# A minibinder on the arginine-rich face of a YlxR domain

The starting design is a 91-residue helical minibinder that lays its first helix across a YlxR domain-containing protein from Actinomycetes. Binding here is predicted by computer, and neither the structures nor the outcomes come from experiments.

Target: MVPVRTCIGSRRRASRSSLLRVVALSDGRVVADPKAVMPGRGAWLTPTVDAYDLAVKRRAFRRALRLDRDPDTSAVLDHIVGLPETTTERPDMTEQAERLMDN

Starting design: SKLKELIEDLAILIIELLDVQEDNHIPNIEELLEIMEYLFDKGDDYDLKLLKEMIEFSKELFEFHKENGIDEVEDAEKIIKEAEKYLKENQ

Modelled complex:
Amino acid sequence: MVPVRTCIGSRRRASRSSLLRVVALSDGRVVADPKAVMPGRGAWLTPTVDAYDLAVKRRAFRRALRLDRDPDTSAVLDHIVGLPETTTERPDMTEQAERLMDN
Amino acid sequence: SKLKELIEDLAILIIELLDVQEDNHIPNIEELLEIMEYLFDKGDDYDLKLLKEMIEFSKELFEFHKENGIDEVEDAEKIIKEAEKYLKENQ
Repeated sequence: MVPVRTCIGSRRRASRSSLLRVVALSDGRVVADPKAVMPGRGAWLTPTVDAYDLAVKRRAFRRALRLDRDPDTSAVLDHIVGLPETTTERPDMTEQAERLMDN
Repeated sequence: SKLKELIEDLAILIIELLDVQEDNHIPNIEELLEIMEYLFDKGDDYDLKLLKEMIEFSKELFEFHKENGIDEVEDAEKIIKEAEKYLKENQ
């Protein structure tokens, strides 16, 4: 069974593999980490505009990522609205290829 | 408002505490998840009663972590104490 996490926006639970990891950069921006490989503290978000909007409304990014002020989260929204353009890596490996770092 | 801020901070804390408990295969997780869902179903109509209930649940979860040697959630005690101070000053 895959790990379950709670979306910081909608507060709904889902498998970790169905959620988008988000991470704060040192410059105070929050970015998407769809392969869940970036270092640092992360949080989990359902990859929908509705969940994103709830996270902003609830100021969840700041608290979950241990930030002093509300961050710039526009890169996360940009990723969500462009999800069909996100692709897996190489064709000789299936799109379902296991990522050791994420597990 | 300060009240809303504290309730939102506790919501994130509760999420984090329960995620860690679930990863550690803690018994009674289903009952704890029902309590979390009850608290989160209040929407954005935050009041001191909700704050008090969230403080009590957060403390229960945190005490369980301490009893089991789990110290994975940063700032848990600080967040709880800050919320308790506000409740005491405003009830």

Along helix 1, the binder's E5, E8, D9, E16, E22 and D23 form salt bridges with target arginines. Between these acids, binder I12 nestles against the target's I8, A60, R63 and A64, and binder I15 rests on target T6. Helix 2 sets L33 and M36 against target R13, and F40 against target R11. From the binder's loops, D44 reaches target K57, while E74 and D75 meet target R66.

Each mutant is built on the running best and compared with it.

## Helix 1 and the surrounding contacts

What does E5L+F40M do to the interaction with the target? It is predicted to loosen it greatly. Binder E5 pairs with target R62, whereas the uncharged leucine finds no lasting partner. Binder M40 still lies against target R11, as the phenylalanine does. The binder also moves, gaining hydrogen bonds from its D19 to target T6 but losing its E8 contacts with target R11 and R58. The lost charge pairs are a plausible cause, though either change could be responsible.

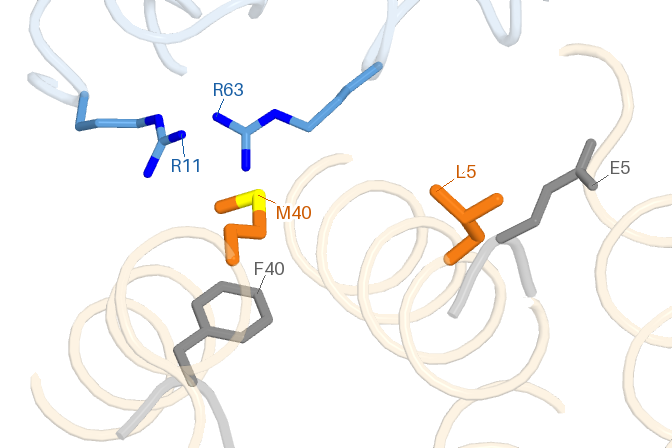
E5L+F40M near target R11 and R63, with the old binder laid onto the new pose, old side chains in gray, new ones in orange and target residues in blue. Throughout, dashed lines are the polar contacts of just the one model drawn; a bond that most other predictions lack is treated as absent in the text.

Is D47K affinity-enhancing, affinity-reducing or neutral? Strongly affinity-reducing, by prediction. Binder D47 sits in a loop with no consistent hold on the target, yet with lysine there the model cannot place the binder reliably. The contacts do not explain this. Reversing a negative charge may make the binder less attractive to such a positive surface, or it may disturb the loop.

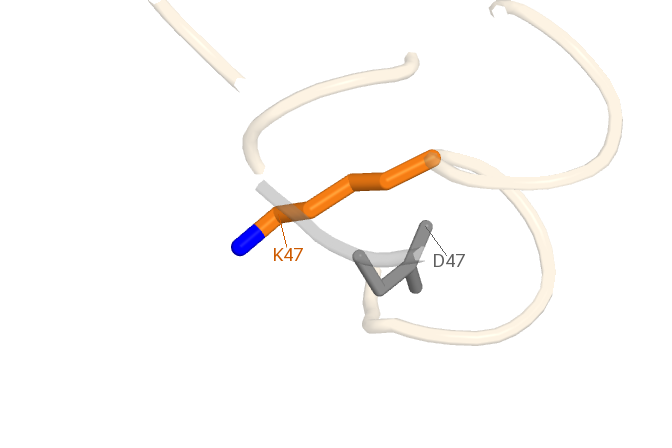
D47K laid onto the earlier design's pose, with no target residue close enough to draw.

Does D19Y help or harm binding? The prediction is that it harms it badly. Binder D19 lies against target R5, and the tyrosine mutant has no dependable docked arrangement. A small acid suits an arginine neighbor, so the added bulk, the lost charge or both may be at fault.

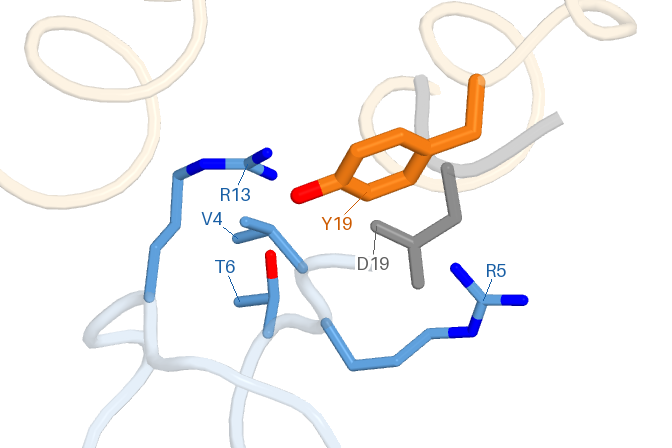
D19Y laid onto the earlier design's pose, beside target V4, R5, T6 and R13.

Does E8L+E74R make a stronger binder, a weaker one, or no difference? A much weaker binder is expected. Binder E8 forms a salt bridge with target R11 and leans on target R58. Binder E74 pairs with target R41 and makes a backbone hydrogen bond with target R66. The mutant's position on the target is uncertain. Removing both acids and putting an arginine among arginines probably spoils the charge match, but the two effects cannot be separated.

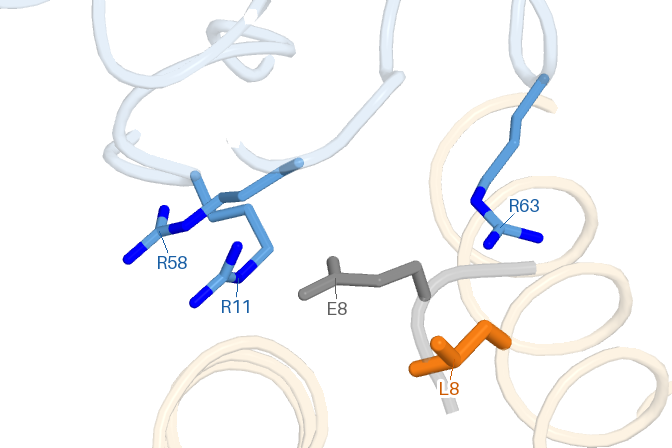
E8L with target R11, R58 and R63.

How does D9P affect the interaction? It loosens it sharply in the model. Binder D9 rests against target R63 and forms a salt bridge with it, while the proline mutant fails to settle into a credible complex. Proline has no charge and cannot donate the backbone hydrogen bond a helix needs, so it may cost both the contact and the shape of helix 1.

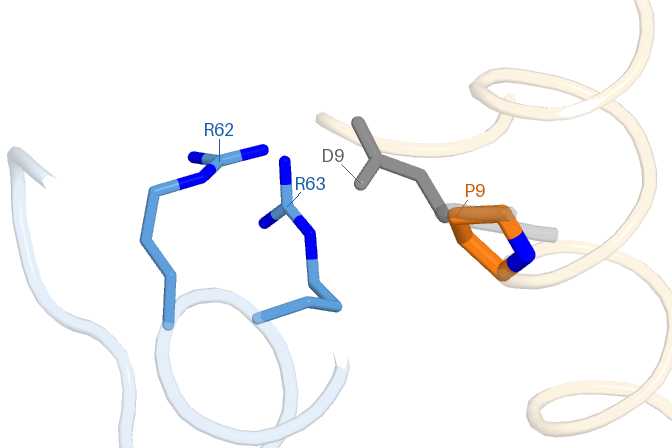
D9P laid onto the earlier design's pose, near target R62 and R63.

How should E8Q+M36F be classified? As strongly affinity-reducing, on the computed result. Glutamine keeps the shape of binder E8 but lacks the charge that pairs with target R11. Phenylalanine puts a rigid ring where the flexible binder M36 meets target R13. No trustworthy placement emerges. Both mutants that neutralize E8 fare poorly, which suggests its charge matters, although each carries a second change.

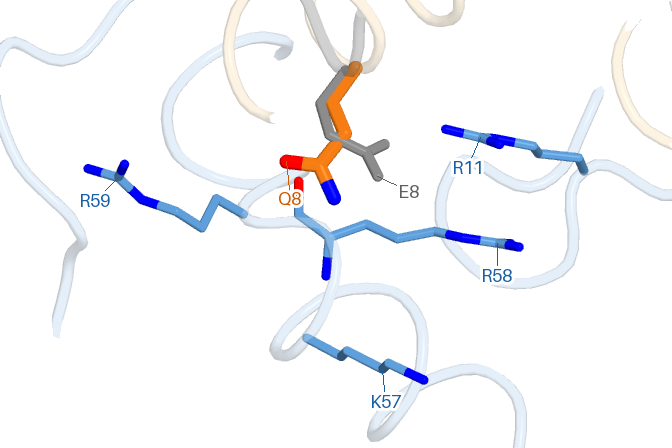
E8Q laid onto the earlier design's pose, with target R11, K57, R58 and R59.

Is I12W+E74D a help or a harm? A predicted harm. Binder W12 keeps the isoleucine's contacts with target I8, R63 and A64, but trades target A60 for T6. Binder D74, shorter than the glutamate, no longer holds target R41 or R66. The binder repositions, bringing its E5 and E8 to target R63 while its M36 leaves target R13. The tryptophan may be too large for this niche, or the aspartate too short to reach.

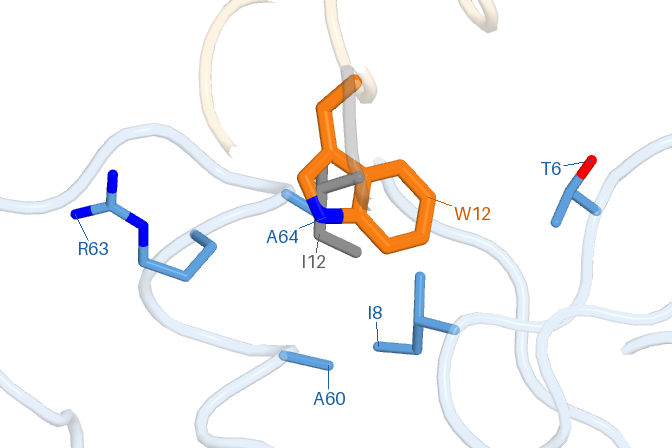
I12W among target T6, I8, A60, R63 and A64.

Where does D9N+D19K fall: stronger, weaker or unchanged? Far weaker, the model says. The binder gives up the charge of D9 that pairs with target R63, and its D19, beside target R5, turns positive. The model finds no convincing way to dock it. As with the earlier changes at these positions, losing an acid next to an arginine is a likely liability.

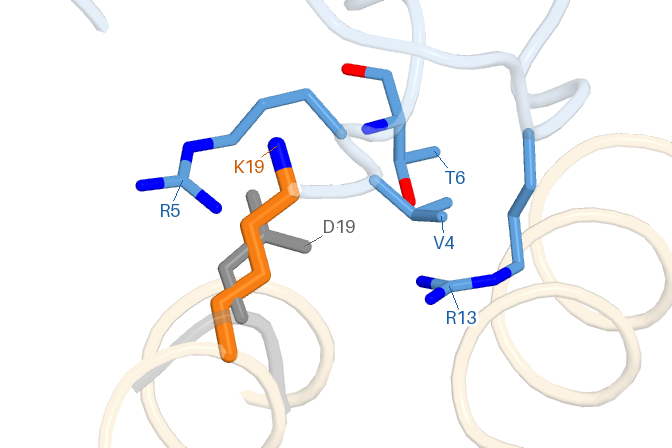
D19K laid onto the earlier design's pose, near target V4, R5, T6 and R13.

## Around the target's R41 and R66

What does D75Q do to the interaction? It is expected to loosen it severely. Binder D75 makes a salt bridge from its loop to target R66, and with glutamine the binding arrangement becomes doubtful. An amide can hydrogen-bond but offers no negative charge. Since this change comes alone, it is good evidence that the model favors aspartate here, probably for that salt bridge.

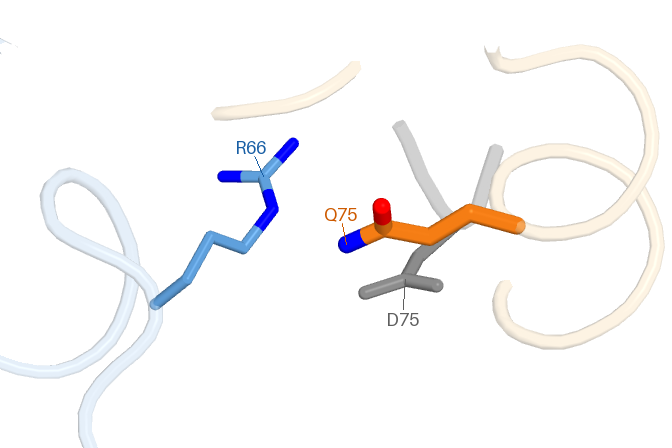
D75Q laid onto the earlier design's pose, next to target R66.

Does V73T enhance affinity, reduce it or leave it alone? It enhances the predicted affinity. Binder V73 only grazes target R66, and threonine lightly brushes both R66 and R41. Binder E74 actually loses its salt bridge to target R41 and its backbone hydrogen bond with R66, so the contacts do not account for the gain. Threonine is about the size of valine, and its hydroxyl may better suit these polar surroundings. V73T joins the running best.

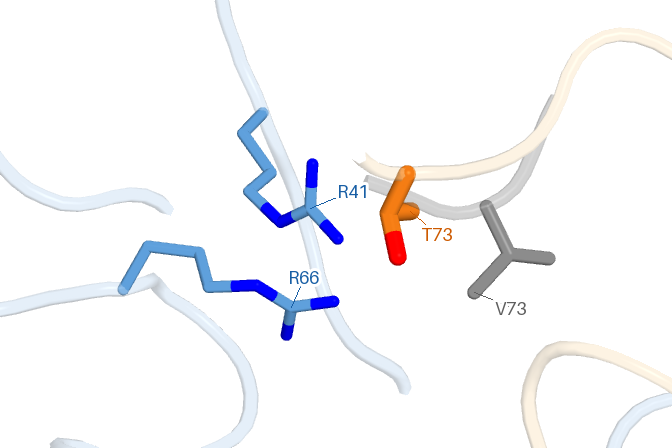
V73T beside target R41 and R66.

Does E16S+F40M help or hurt? It hurts predicted binding a great deal. Binder E16 bridges target R41 and R66, which the short, neutral serine is poorly equipped to do. Methionine replaces the ring of binder F40 against target R11. The mutant cannot be positioned with any certainty. The lost glutamate is a natural suspect, but F40M also appears in the first mutant and cannot be cleared.

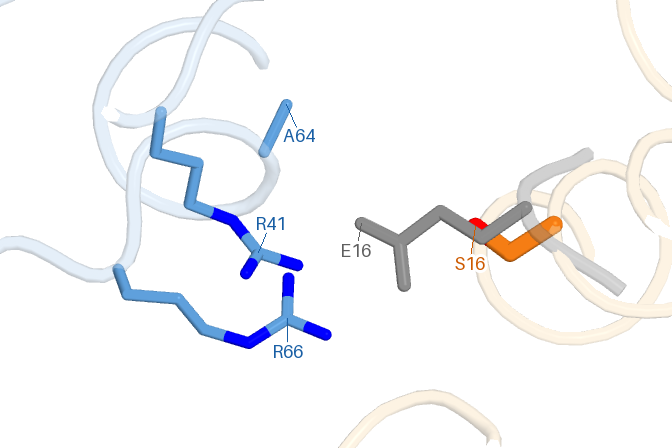
E16S laid onto the earlier design's pose, with target R41, A64 and R66.

## Along the target's strands

Is L33D+F40D a stronger binder, a weaker one, or much the same? A weaker one in the prediction. On helix 2, L33 and F40 lie against target R13 and R11. Their replacements make only glancing contact, D33 with target R13 and D40 with target S10 and R58. Binder M36 moves from target R13 to R11, and binder E22 picks up target V4. Neither new acid forms a salt bridge, which suggests that negative charge needs the right placement. Arginine also has a hydrocarbon stem that nonpolar side chains can cover.

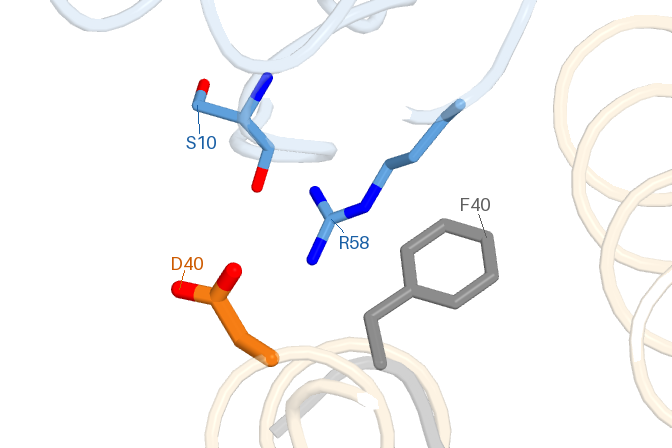
F40D near target S10 and R58, with the old binder laid onto the new pose.

What happens to the interaction with N24H+L33A? It tightens, according to the model. Binder position 24 stays clear of the target as either residue, and the smaller binder A33 still rests on target R13. Elsewhere, binder D19 gains a hydrogen bond to the backbone of target T6, binder E22 meets target V4, and binder E74 recovers its backbone hydrogen bond with target R66. Alanine may let the helices settle more closely, though the credit belongs to the pair. Both changes enter the running best.

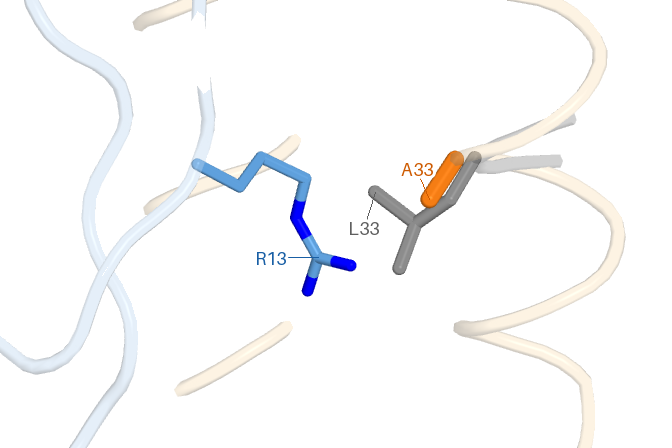
L33A next to target R13.

Which class does E22R+E74T belong in? Affinity-reducing, by a large predicted margin. Binder R22 still touches target V4, but the glutamate's salt bridge to target R13 gives way to neighboring positive charges. Binder T74 loses the glutamate's links to target R41 and R66. Binder E37 takes up a salt bridge with target R13, while binder D19 lets go of target T6. Repulsion, the detached loop residue or both could explain the drop.

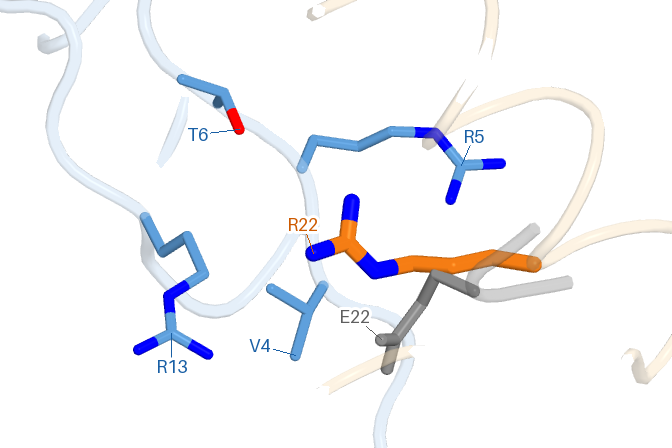
E22R with target V4, R5, T6 and R13.

Does I26L+M54Y help or harm? It is predicted to help. Binder position 26, in a loop, has no regular target partner before or after. On helix 3, M54 has none either, and the tyrosine just skims target R11. Binder D19 gains a salt bridge with target R5, and binder E22 a hydrogen bond to the backbone of target V4. Links from binder E5 to target R59 and from D19 to target T6 disappear. The benefit may be indirect, through how the binder's helices fit together. The running best takes both changes.

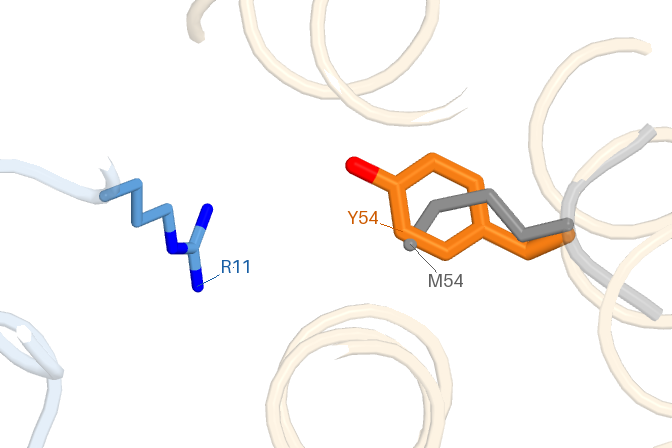
M54Y near target R11.

Is E22Q stronger, weaker or unchanged? Its predicted binding is essentially unchanged. Binder Q22 keeps the contact with target V4 and the hydrogen bond to its backbone, but drops the salt bridge to target R13. Meanwhile, binder E5 regains target R59. The charge at position 22 appears dispensable here, perhaps because the amide still reaches the target's backbone. The running best keeps E22.

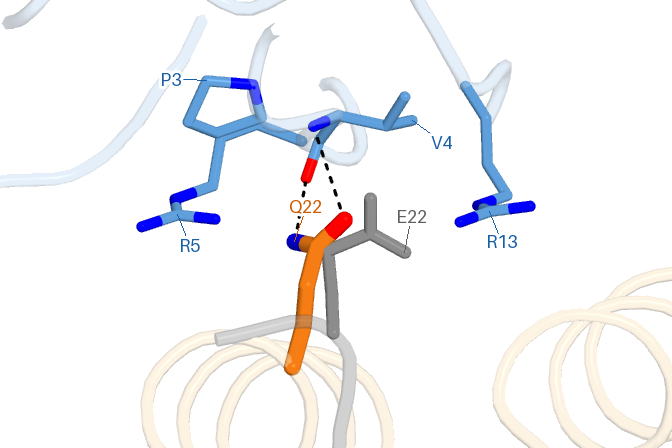
E22Q beside target P3, V4, R5 and R13.

## The whole interface

The best design overall carries N24H+I26L+L33A+M54Y+V73T. Its modelled interface is confident, and its predicted binding is far better than the starting design's.

Final design: SKLKELIEDLAILIIELLDVQEDHHLPNIEELAEIMEYLFDKGDDYDLKLLKEYIEFSKELFEFHKENGIDETEDAEKIIKEAEKYLKENQ

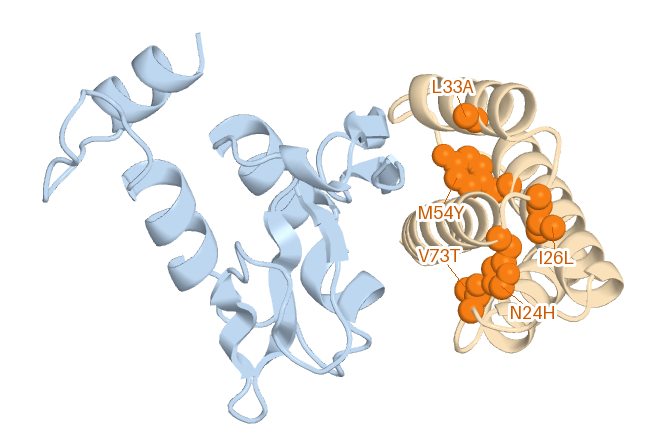
The final complex, with the target in pale blue, the binder in pale orange and the side chains that differ from the start as orange spheres.

The predictions favor a binder that meets this target's arginines with well-placed acids. On helix 1, E5 pairs with target R62 and R63, E8 with R11 and R58, D9 with R63, E16 with R41 and R66, and D19 and D23 with R5. The binder's D41 reaches target R12, and its loop residues E74 and D75 hold target R41 and R66. Single changes support keeping D9, D19 and D75, along with D47 outside the contact surface. The case for E5, E8, E16 and E74 rests on paired changes.

Between the charges, the model favors nonpolar binder side chains: I12 against target I8, R63 and A64, I15 against T6, A33 and M36 against R13, and F40 against R11. Binder position 22 accepts glutamate or glutamine, either of which hydrogen-bonds to the target's backbone. At the margins, the predictions favor T73 and the combinations H24 with A33 and L26 with Y54.

They argue against turning acids into lysine or arginine, putting proline in helix 1, adding large rings at binder positions 12 or 19, and replacing helix 2's nonpolar contacts with aspartates, though several of these warnings come from paired changes.